# Meeting a greasy, positively charged face on an ANTAR domain protein

What does this site ask of a binder? The target is an ANTAR domain-containing protein from Mycobacteriaceae; ANTAR domains are best known for binding RNA. Its site mixes two chemistries. L24, F43, V47, V57 and L58 offer greasy surface, while R21, R51 and K54 bring positive charge, with T56 adding a small polar group. A binder has to cover the first without leaving the second unanswered.

Target sequence: MFHRSAGGRMRAEGVPPLDGRRALDLAEGILIGLRRCSVQQAFDELVTVARRHKVTVLAVASALVELATDAPAVPGHGLEVRAAVQVEWGQLLRSGGVPRLAAG

The binder is an 84-residue minibinder that meets this site with its helices 3 and 4.

Starting binder sequence: MTLDERLEKFDEVFDEYLRPDFDSDEEFQEVLDEARDKYEELAGSDEDLDRAAIAILLDDVFIDGGYYEYVYRSEEIADDLLAA

Predicted complex (target, then binder):
């Protein structure tokens, strides 16, 4: 039974640290908002980017959240992942959700 | 640490972190067996175990098995496997 897997959205939203579950949920939400895609499509994109750059999905998700929120970079760590996320999503983030002008 | 000792620790850490998230012992054991087999290949190769390599291996197990909601655990499990 996978009942516990469904709870990531409802249960973890208020957790103060940006732990793995929260980072993944937020990254999916960012992609859904920008691309107007399904949850599965957002997750699949995170996986595709992670595999292309040989990093974990969590690292990609965390870096995407940092980029989307203009969070200060942590020196000395994650430089490769941050560069990858810029390559993959920098333009999308600058355009504010490229494909749909009427983001309604 | 011998390979057998690493595999015993793998089982222990995996159980502690993930067993509560599975309703079925069979489902848990399937995931554990696959992850353990891949970890055994990595740990037995004479290459130094690397946190990132372990975490990416676990990501792949979860993703290929359809257990997407567990990928956020991969780095935590890797950290504990490498802890003293």
């Amino acid at each position: 039974m996978f009942h516990r897997s469904a709870g990531g959205r409802m249960r973890a939203e208020g957790v103060p640290p940006l732990d793995g579950r929260r980072a993944l949920d937020l990254a999916e939400g960012i992609l859904i908002g920008l691309r107007r895609c399904s949850v599965q499509q957002a997750f699949d994109e995170l996986v595709t980017v992670a595999r292309r750059h040989k990093v974990t999905v969590l690292a990609v998700a965390s870096a995407l959240v940092e980029l989307a929120t203009d969070a200060p970079a942590v020196p000395g760590h994650g430089l490769e992942v941050r560069a990858a996320v810029q390559v993959e999503w920098g333009q999308l983030l600058r355009s504010g959700g490229v494909p749909r002008l009427a983001a309604g | 640490m011998t390979l057998d000792e690493r595999l015993e620790k793998f089982d222990e850490v995996f159980d502690e972190y993930l067993r509560p998230d599975f309703d079925s012992d069979e489902e848990f054991q399937e995931v554990l067996d696959e992850a353990r087999d891949k970890y055994e290949e990595l740990a037995g190769s004479d290459e130094d175990l690397d946190r990132a390599a372990i975490a990416i291996l676990l990501d792949d197990v979860f993703i290929d098995g359809g257990y997407y909601e567990y990928v956020y655990r991969s780095e935590e499990i890797a950290d504990d496997l490498l802890a003293a």

Every structure and every binding outcome below comes from computation, not from an experiment. Each variant is built on the current lead, and its substitutions are carried forward only if it is predicted to bind better.

## E76A

Q: Can E76A, on helix 4 of the binder, be regarded as beneficial for engagement of the target?

A: No, it is predicted to be strongly detrimental. Binder E76 has no steady contact with the target in the starting design, and with alanine there the model no longer settles on a trustworthy placement. The contacts don't explain so large a drop.

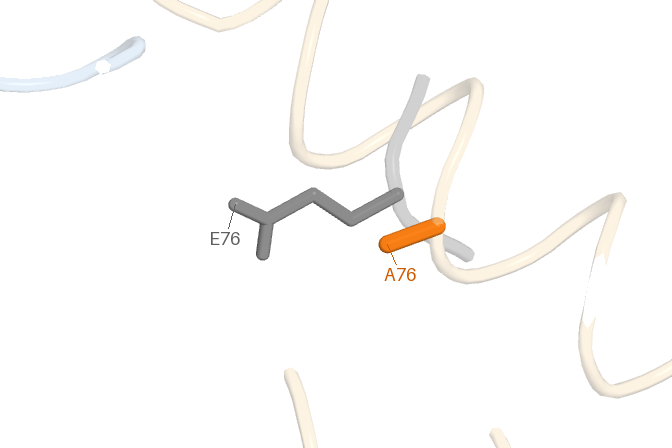
Close-up of E76A, the variant laid onto the earlier design's pose, with the old side chain gray and the new one orange; no target residue, which would be blue, is close enough to be drawn. Each close-up shows one of several predicted models, with close polar atoms joined by dashes; the text goes by what most predictions agree on, which may be fewer bonds.

## P20E + A52N + I56M

Q: Would the binder bind better or worse after P20E on helix 1 is combined with A52N and I56M on helix 3?

A: Better, according to the model, and all three substitutions join the current lead. N52 gains a hydrogen bond to the backbone of target K54, where alanine made no steady contact. M56 keeps isoleucine's contacts with V55 and T56 and adds K54, plausibly because its side chain is longer. E20 touches nothing on the target. The three arrive together, so none can claim the gain.

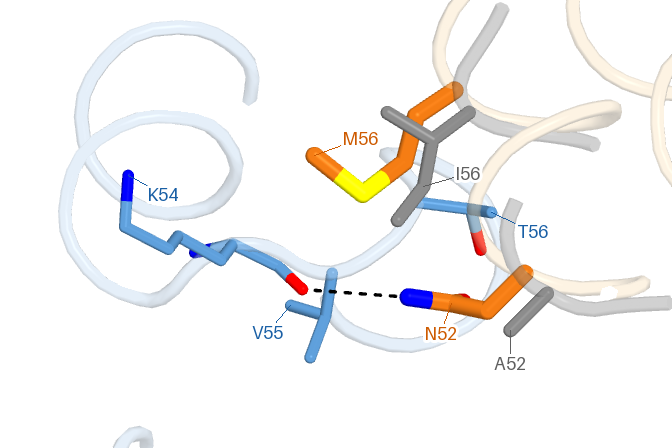
Close-up of I56M and A52N, with target residues K54, V55 and T56.

## N52L

Q: Is N52L, on helix 3, expected to be affinity-enhancing or affinity-reducing?

A: Expected to be neither; the variant comes out about level, so N52 stays in the lead. Leucine cannot replace asparagine's hydrogen bond to the K54 backbone and only grazes K54, V55 and T56. The pose shifts, and binder D59 picks up T56 while E75 lets go of L58. The N52 hydrogen bond therefore looks useful but not indispensable.

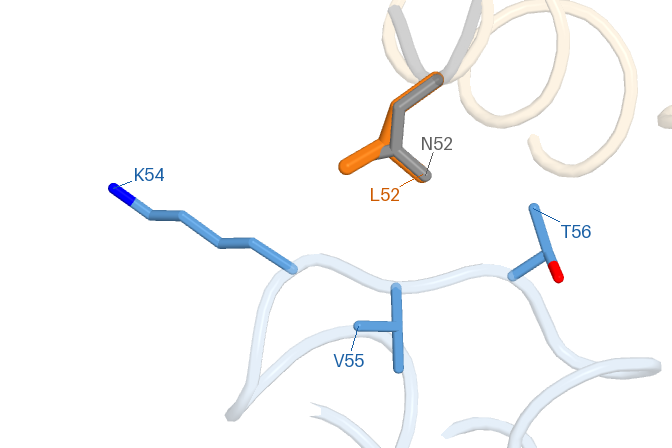
Close-up of N52L, the old binder laid onto the new pose, with target residues K54, V55 and T56.

## D59V

Q: Does D59V, on helix 3, compromise recognition of the target?

A: Yes, recognition is predicted to be badly compromised. In the lead, D59 hydrogen-bonds to the backbone of target V57 and rests against that residue. Valine keeps the greasy contact but, having no polar group, loses the hydrogen bond. The pose also shifts, and binder D64 loses its salt bridge with R51. The likely lesson is that touching V57 is not enough here.

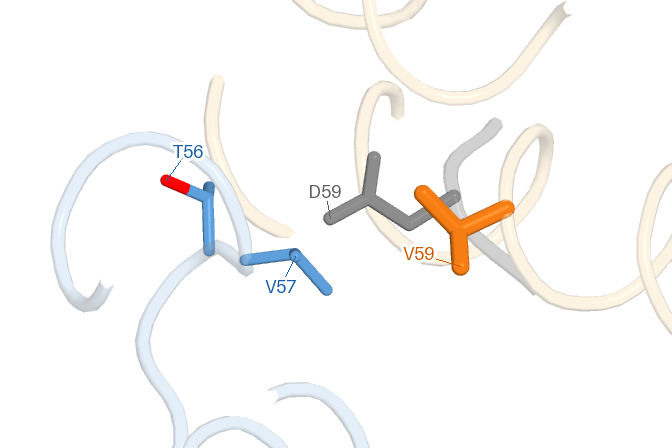
Close-up of D59V, with target residues T56 and V57.

## V71A

Q: Should I expect V71A, on helix 4, to boost binding?

A: No, expect a steep decline, on the model's reckoning. V71 lies against target V57, and alanine is probably too small to reach it: the position loses its steady contact altogether. The pose moves, and the N52 hydrogen bond to K54 disappears, along with the contacts M56 and E75 made with T56.

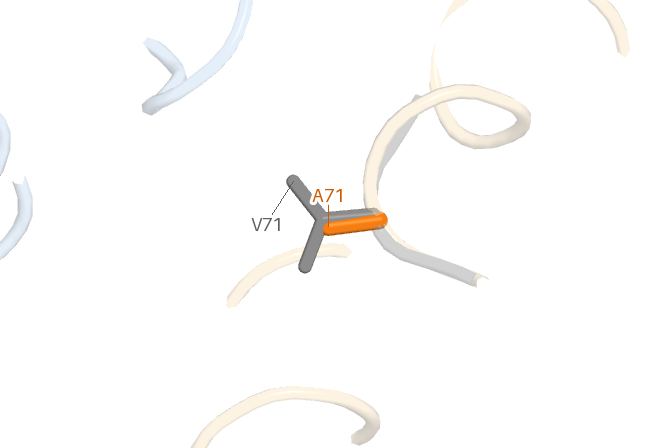
Close-up of V71A, the old binder laid onto the new pose; no target residue is close enough to be drawn.

## Y68W + Y72L + E75D

Q: Could you please describe how the Y68W + Y72L + E75D variant, changed at three places on helix 4, fares against the target compared with the current lead?

A: It is predicted to fare worse. W68 stays on F43 but gives up Q40. L72 holds G20 and R21 and even adds L24. D75 keeps its hydrogen bond to T56 but no longer reaches L58, as might be expected of a shorter acid. The pose shifts too, and the blame cannot be divided among the three.

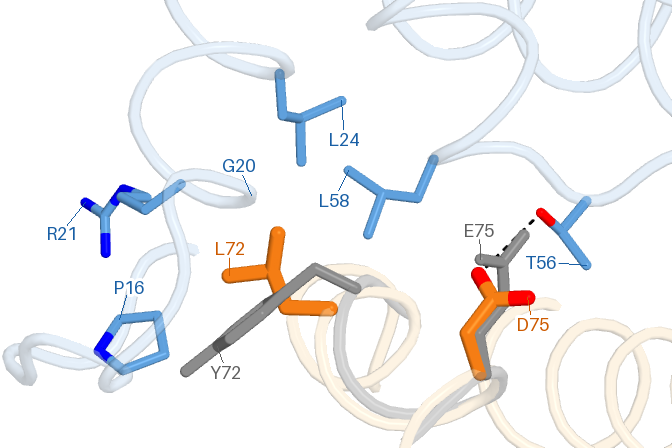
Close-up of Y72L and E75D, the old binder laid onto the new pose, with target residues P16, G20, R21, L24, T56 and L58.

## I63F + D64S + Y68R

Q: Can I63F + D64S + Y68R, two substitutions on helix 3 and one on helix 4, be regarded as beneficial for engagement of the target?

A: No, the combination is predicted to be highly detrimental. F63 touches F43, V47 and R51, more than isoleucine did. S64, however, has no charge with which to keep D64's salt bridge to R51, and R68 brings a positive charge to a site already rich in it. Either could contribute, but the variant does not separate them.

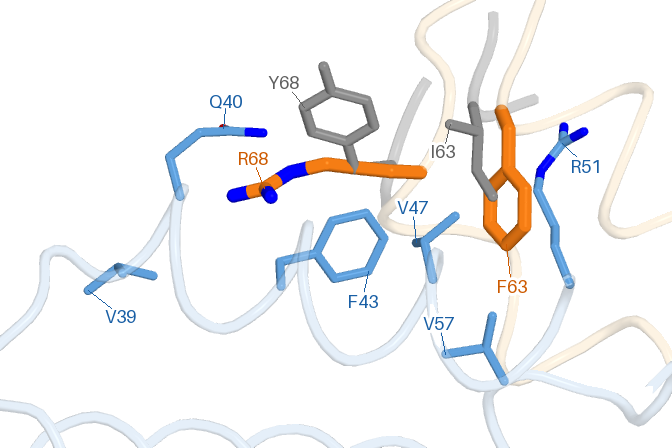
Close-up of I63F and Y68R, with target residues V39, Q40, F43, V47, R51 and V57.

## A55R + D59A + I63L

Q: Would the binder bind better or worse after A55R, D59A and I63L, all on helix 3?

A: Much worse, apparently, as modelled. A55 only brushes T56 in the lead, whereas D59 holds the V57 backbone and I63 covers F43 and V47. With all three changed, the model finds no placement it can trust, so there are no new contacts to interpret. Alanine at 59 certainly cannot make the aspartate's hydrogen bond, but its share of the loss is unknown.

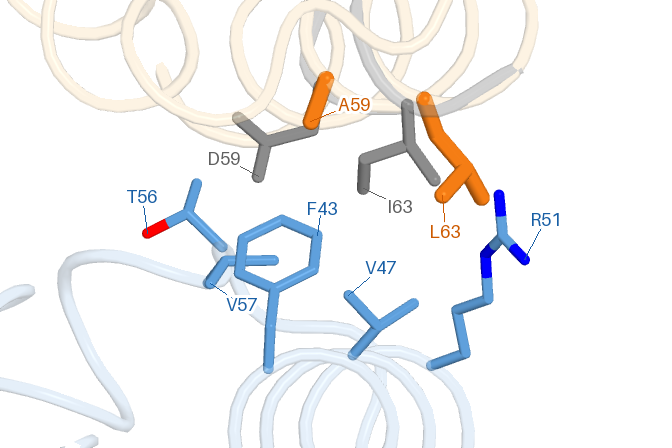
Close-up of I63L and D59A, the variant laid onto the earlier design's pose, with target residues F43, V47, R51, T56 and V57.

## D64W

Q: Is D64W, on helix 3, expected to be affinity-enhancing or affinity-reducing?

A: Expected to be strongly reducing. D64 forms a salt bridge with target R51. Tryptophan is large and uncharged, makes no steady contact in its place, and comes with a shifted pose. Losing the negative charge opposite R51 is the likely reason.

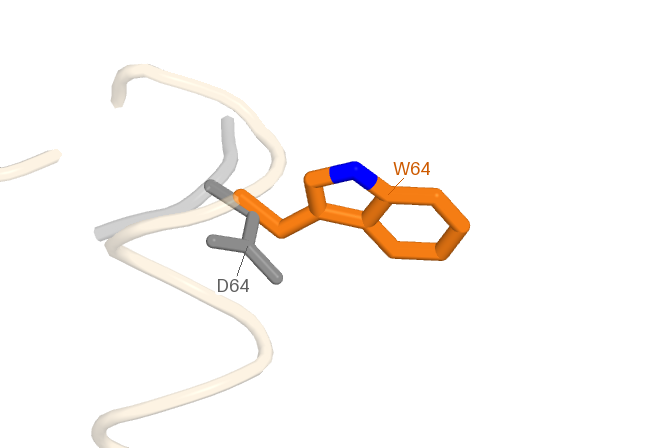
Close-up of D64W, the old binder laid onto the new pose; no target residue is close enough to be drawn.

## I63M

Q: Does I63M, on helix 3, compromise recognition of the target?

A: Yes, severely, by the model's estimate. I63 sits against F43 and V47; methionine keeps V47 and exchanges F43 for V57. Both side chains are greasy and the number of partners is unchanged, so the contacts don't account for such a large loss.

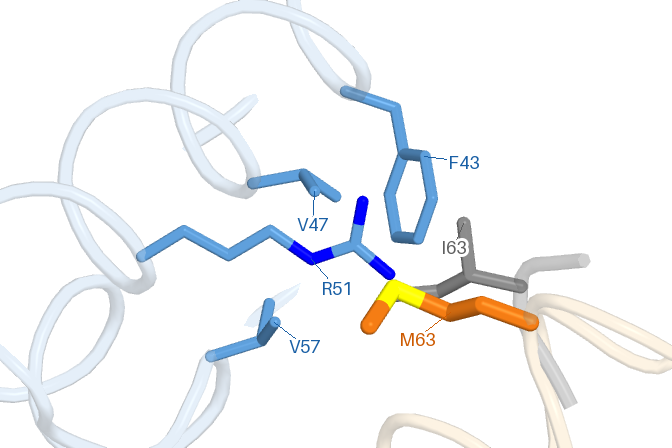
Close-up of I63M, with target residues F43, V47, R51 and V57.

## E75Y

Q: Should I expect E75Y, on helix 4, to boost binding?

A: No, expect a large decline, if the prediction holds. E75 hydrogen-bonds to T56 and touches both T56 and L58. Tyrosine preserves the T56 interactions but loses L58, the pose shifts, and N52 drops its hydrogen bond to K54. Tyrosine's bulk may be what fits poorly.

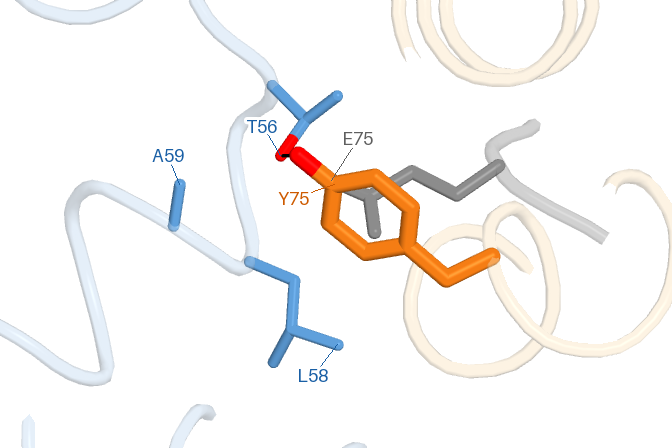
Close-up of E75Y, with target residues T56, L58 and A59.

## V71I

Q: Could you please describe how the V71I variant, changed on helix 4, fares against the target compared with the current lead?

A: It is predicted to fare worse. Isoleucine stays on V57 and gains F43, yet the pose shifts and binder I63 loses its own hold on F43. The slightly larger side chain may crowd a place that valine fills comfortably.

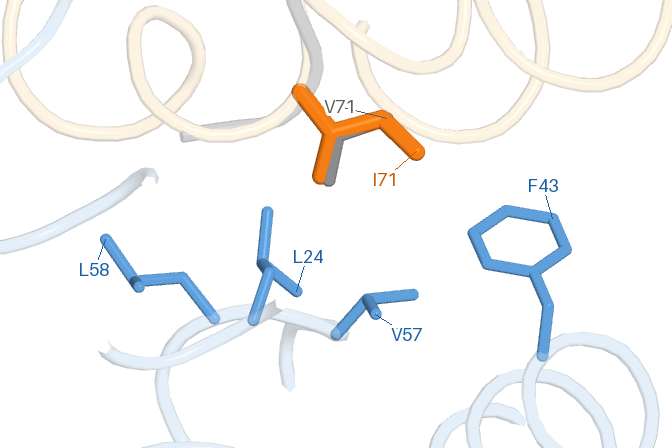
Close-up of V71I, the old binder laid onto the new pose, with target residues L24, F43, V57 and L58.

## E75A

Q: Can E75A, on helix 4, be regarded as beneficial for engagement of the target?

A: No, it is predicted to be very detrimental. Alanine has no polar group for the hydrogen bond to T56 and little reach, so only a glancing touch on L58 remains. The pose moves as well. Losing both roles of E75 at once is a reasonable explanation.

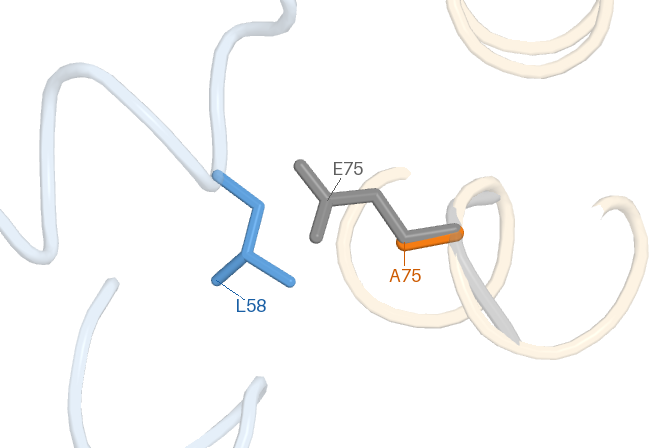
Close-up of E75A, the old binder laid onto the new pose, with target residue L58.

## E75R

Q: Would the binder bind better or worse after E75R, again on helix 4?

A: Much worse, apparently, in the computed ranking. Arginine is long enough to stay on L58, but the hydrogen bond and contact with T56 are gone. It also replaces a negative charge with a positive one on a largely positive site, which probably hurts.

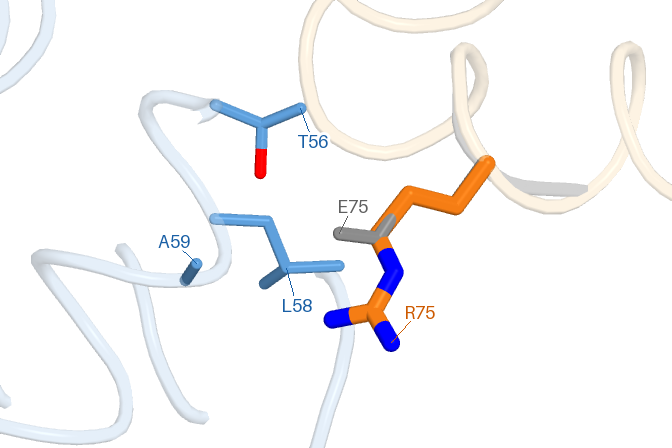
Close-up of E75R, the old binder laid onto the new pose, with target residues T56, L58 and A59.

## M56V + D60A + Y68D

Q: Is M56V + D60A + Y68D, two substitutions on helix 3 and one on helix 4, expected to be affinity-enhancing or affinity-reducing?

A: Expected to be reducing. V56 keeps V55 and T56 but, being shorter, misses K54. A60 cannot form D60's salt bridge with R51. D68 still meets F43 but not Q40. The pose shifts and the N52 hydrogen bond goes too, so no single substitution can be blamed.

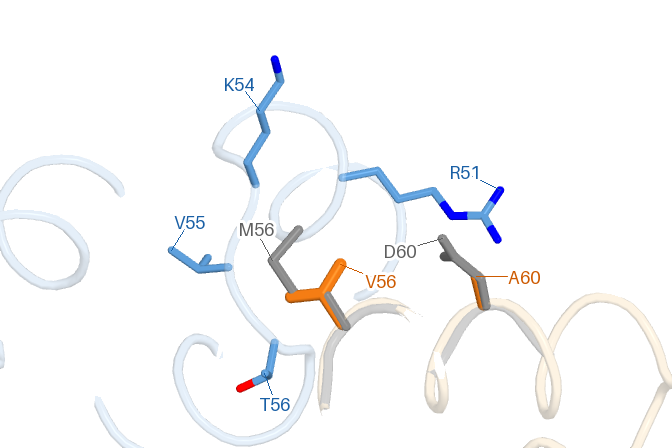
Close-up of M56V and D60A, the old binder laid onto the new pose, with target residues R51, K54, V55 and T56.

## D50T

Q: Does D50T, in a loop of the binder, compromise recognition of the target?

A: No, recognition is predicted to be essentially unaffected. Neither aspartate nor threonine makes a steady contact with the target here, which fits the flat result. The lead keeps D50.

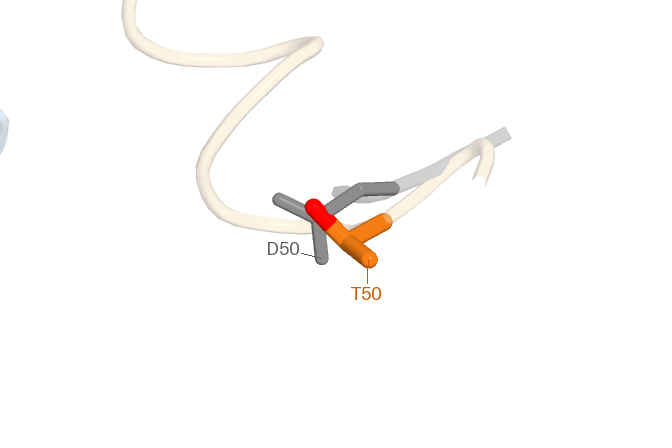
Close-up of D50T; no target residue is close enough to be drawn.

## D59N

Q: Should I expect D59N, on helix 3, to boost binding?

A: No, expect a decline, according to the model. Asparagine is close to aspartate in size, retains the hydrogen bond to the V57 backbone and touches T56, though M56 loses T56. What it lacks is the negative charge, which may matter near so many basic residues.

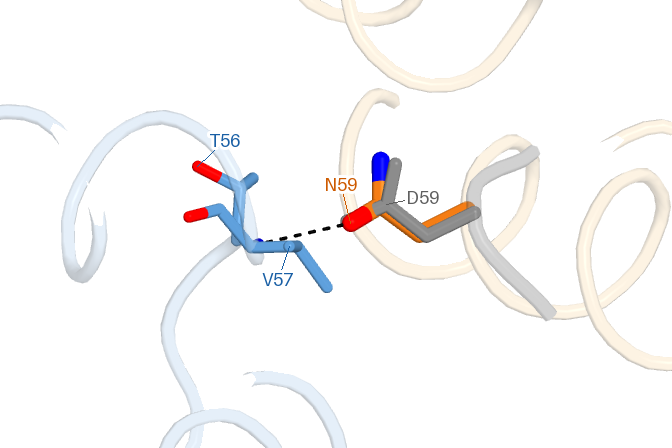
Close-up of D59N, with target residues T56 and V57.

## Y68P

Q: Could you please describe how the Y68P variant, changed near the start of helix 4, fares against the target compared with the current lead?

A: It is predicted to fare better, and P68 enters the lead. Proline still meets F43, though it gives up Q40, and I63 loses its touch on F43. Fewer contacts don't explain a gain. One can say only that a compact, nonpolar side chain seems to suffice against F43.

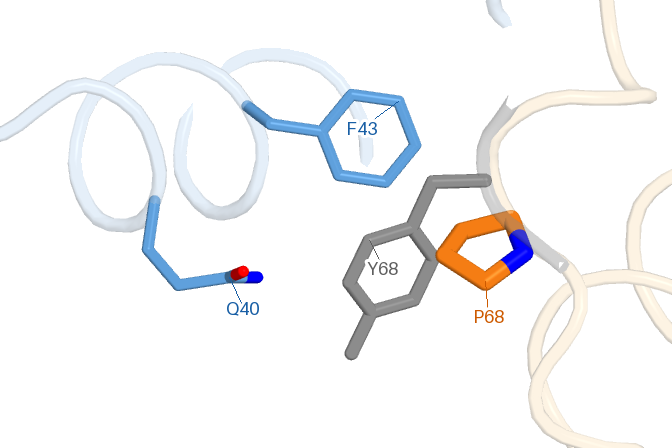
Close-up of Y68P, with target residues Q40 and F43.

## The overall best design

Q: Which design finishes on top?

A: The one carrying P20E, A52N, I56M and Y68P, predicted to bind better than the starting design.

Final binder sequence: MTLDERLEKFDEVFDEYLREDFDSDEEFQEVLDEARDKYEELAGSDEDLDRNAIAMLLDDVFIDGGYPEYVYRSEEIADDLLAA

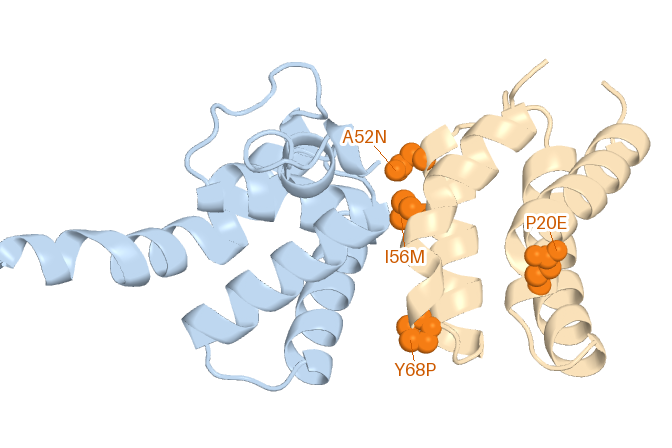
The whole final complex, with the target pale blue, the binder pale orange, and the side chains that differ from the start shown as orange spheres.

## What this target wants from a binder

Q: Which binder positions carry the interface, and what does each need?

A: On helix 3, the predictions favor acids facing the basic surface. D64 pairs with R51, and its replacement by tryptophan is costly. D60 pairs with R51 too, but was changed only in company. D59 should stay aspartate: valine and asparagine both lose ground, asparagine less so. M56 suits the K54 to T56 stretch, and N52 adds a hydrogen bond that seems optional. I63 is best left as isoleucine, although the contacts don't show why methionine fails.

On helix 4, V71 appears closely matched in size, since alanine and isoleucine both do worse. E75 favors a side chain that can both hydrogen-bond to T56 and reach L58; alanine, arginine and tyrosine each do much worse. Y72 covers G20 and R21, but was never tested alone. At 68, proline is favored, while tryptophan, arginine and aspartate appeared only in losing combinations.

Q: What should be avoided?

A: The predictions advise against removing negative charge opposite R51, adding positive charge at 75, and resizing V71. They also counsel caution away from the contacts: E76 touches nothing steadily, yet changing it to alanine is predicted to be very costly, while D50 tolerates threonine.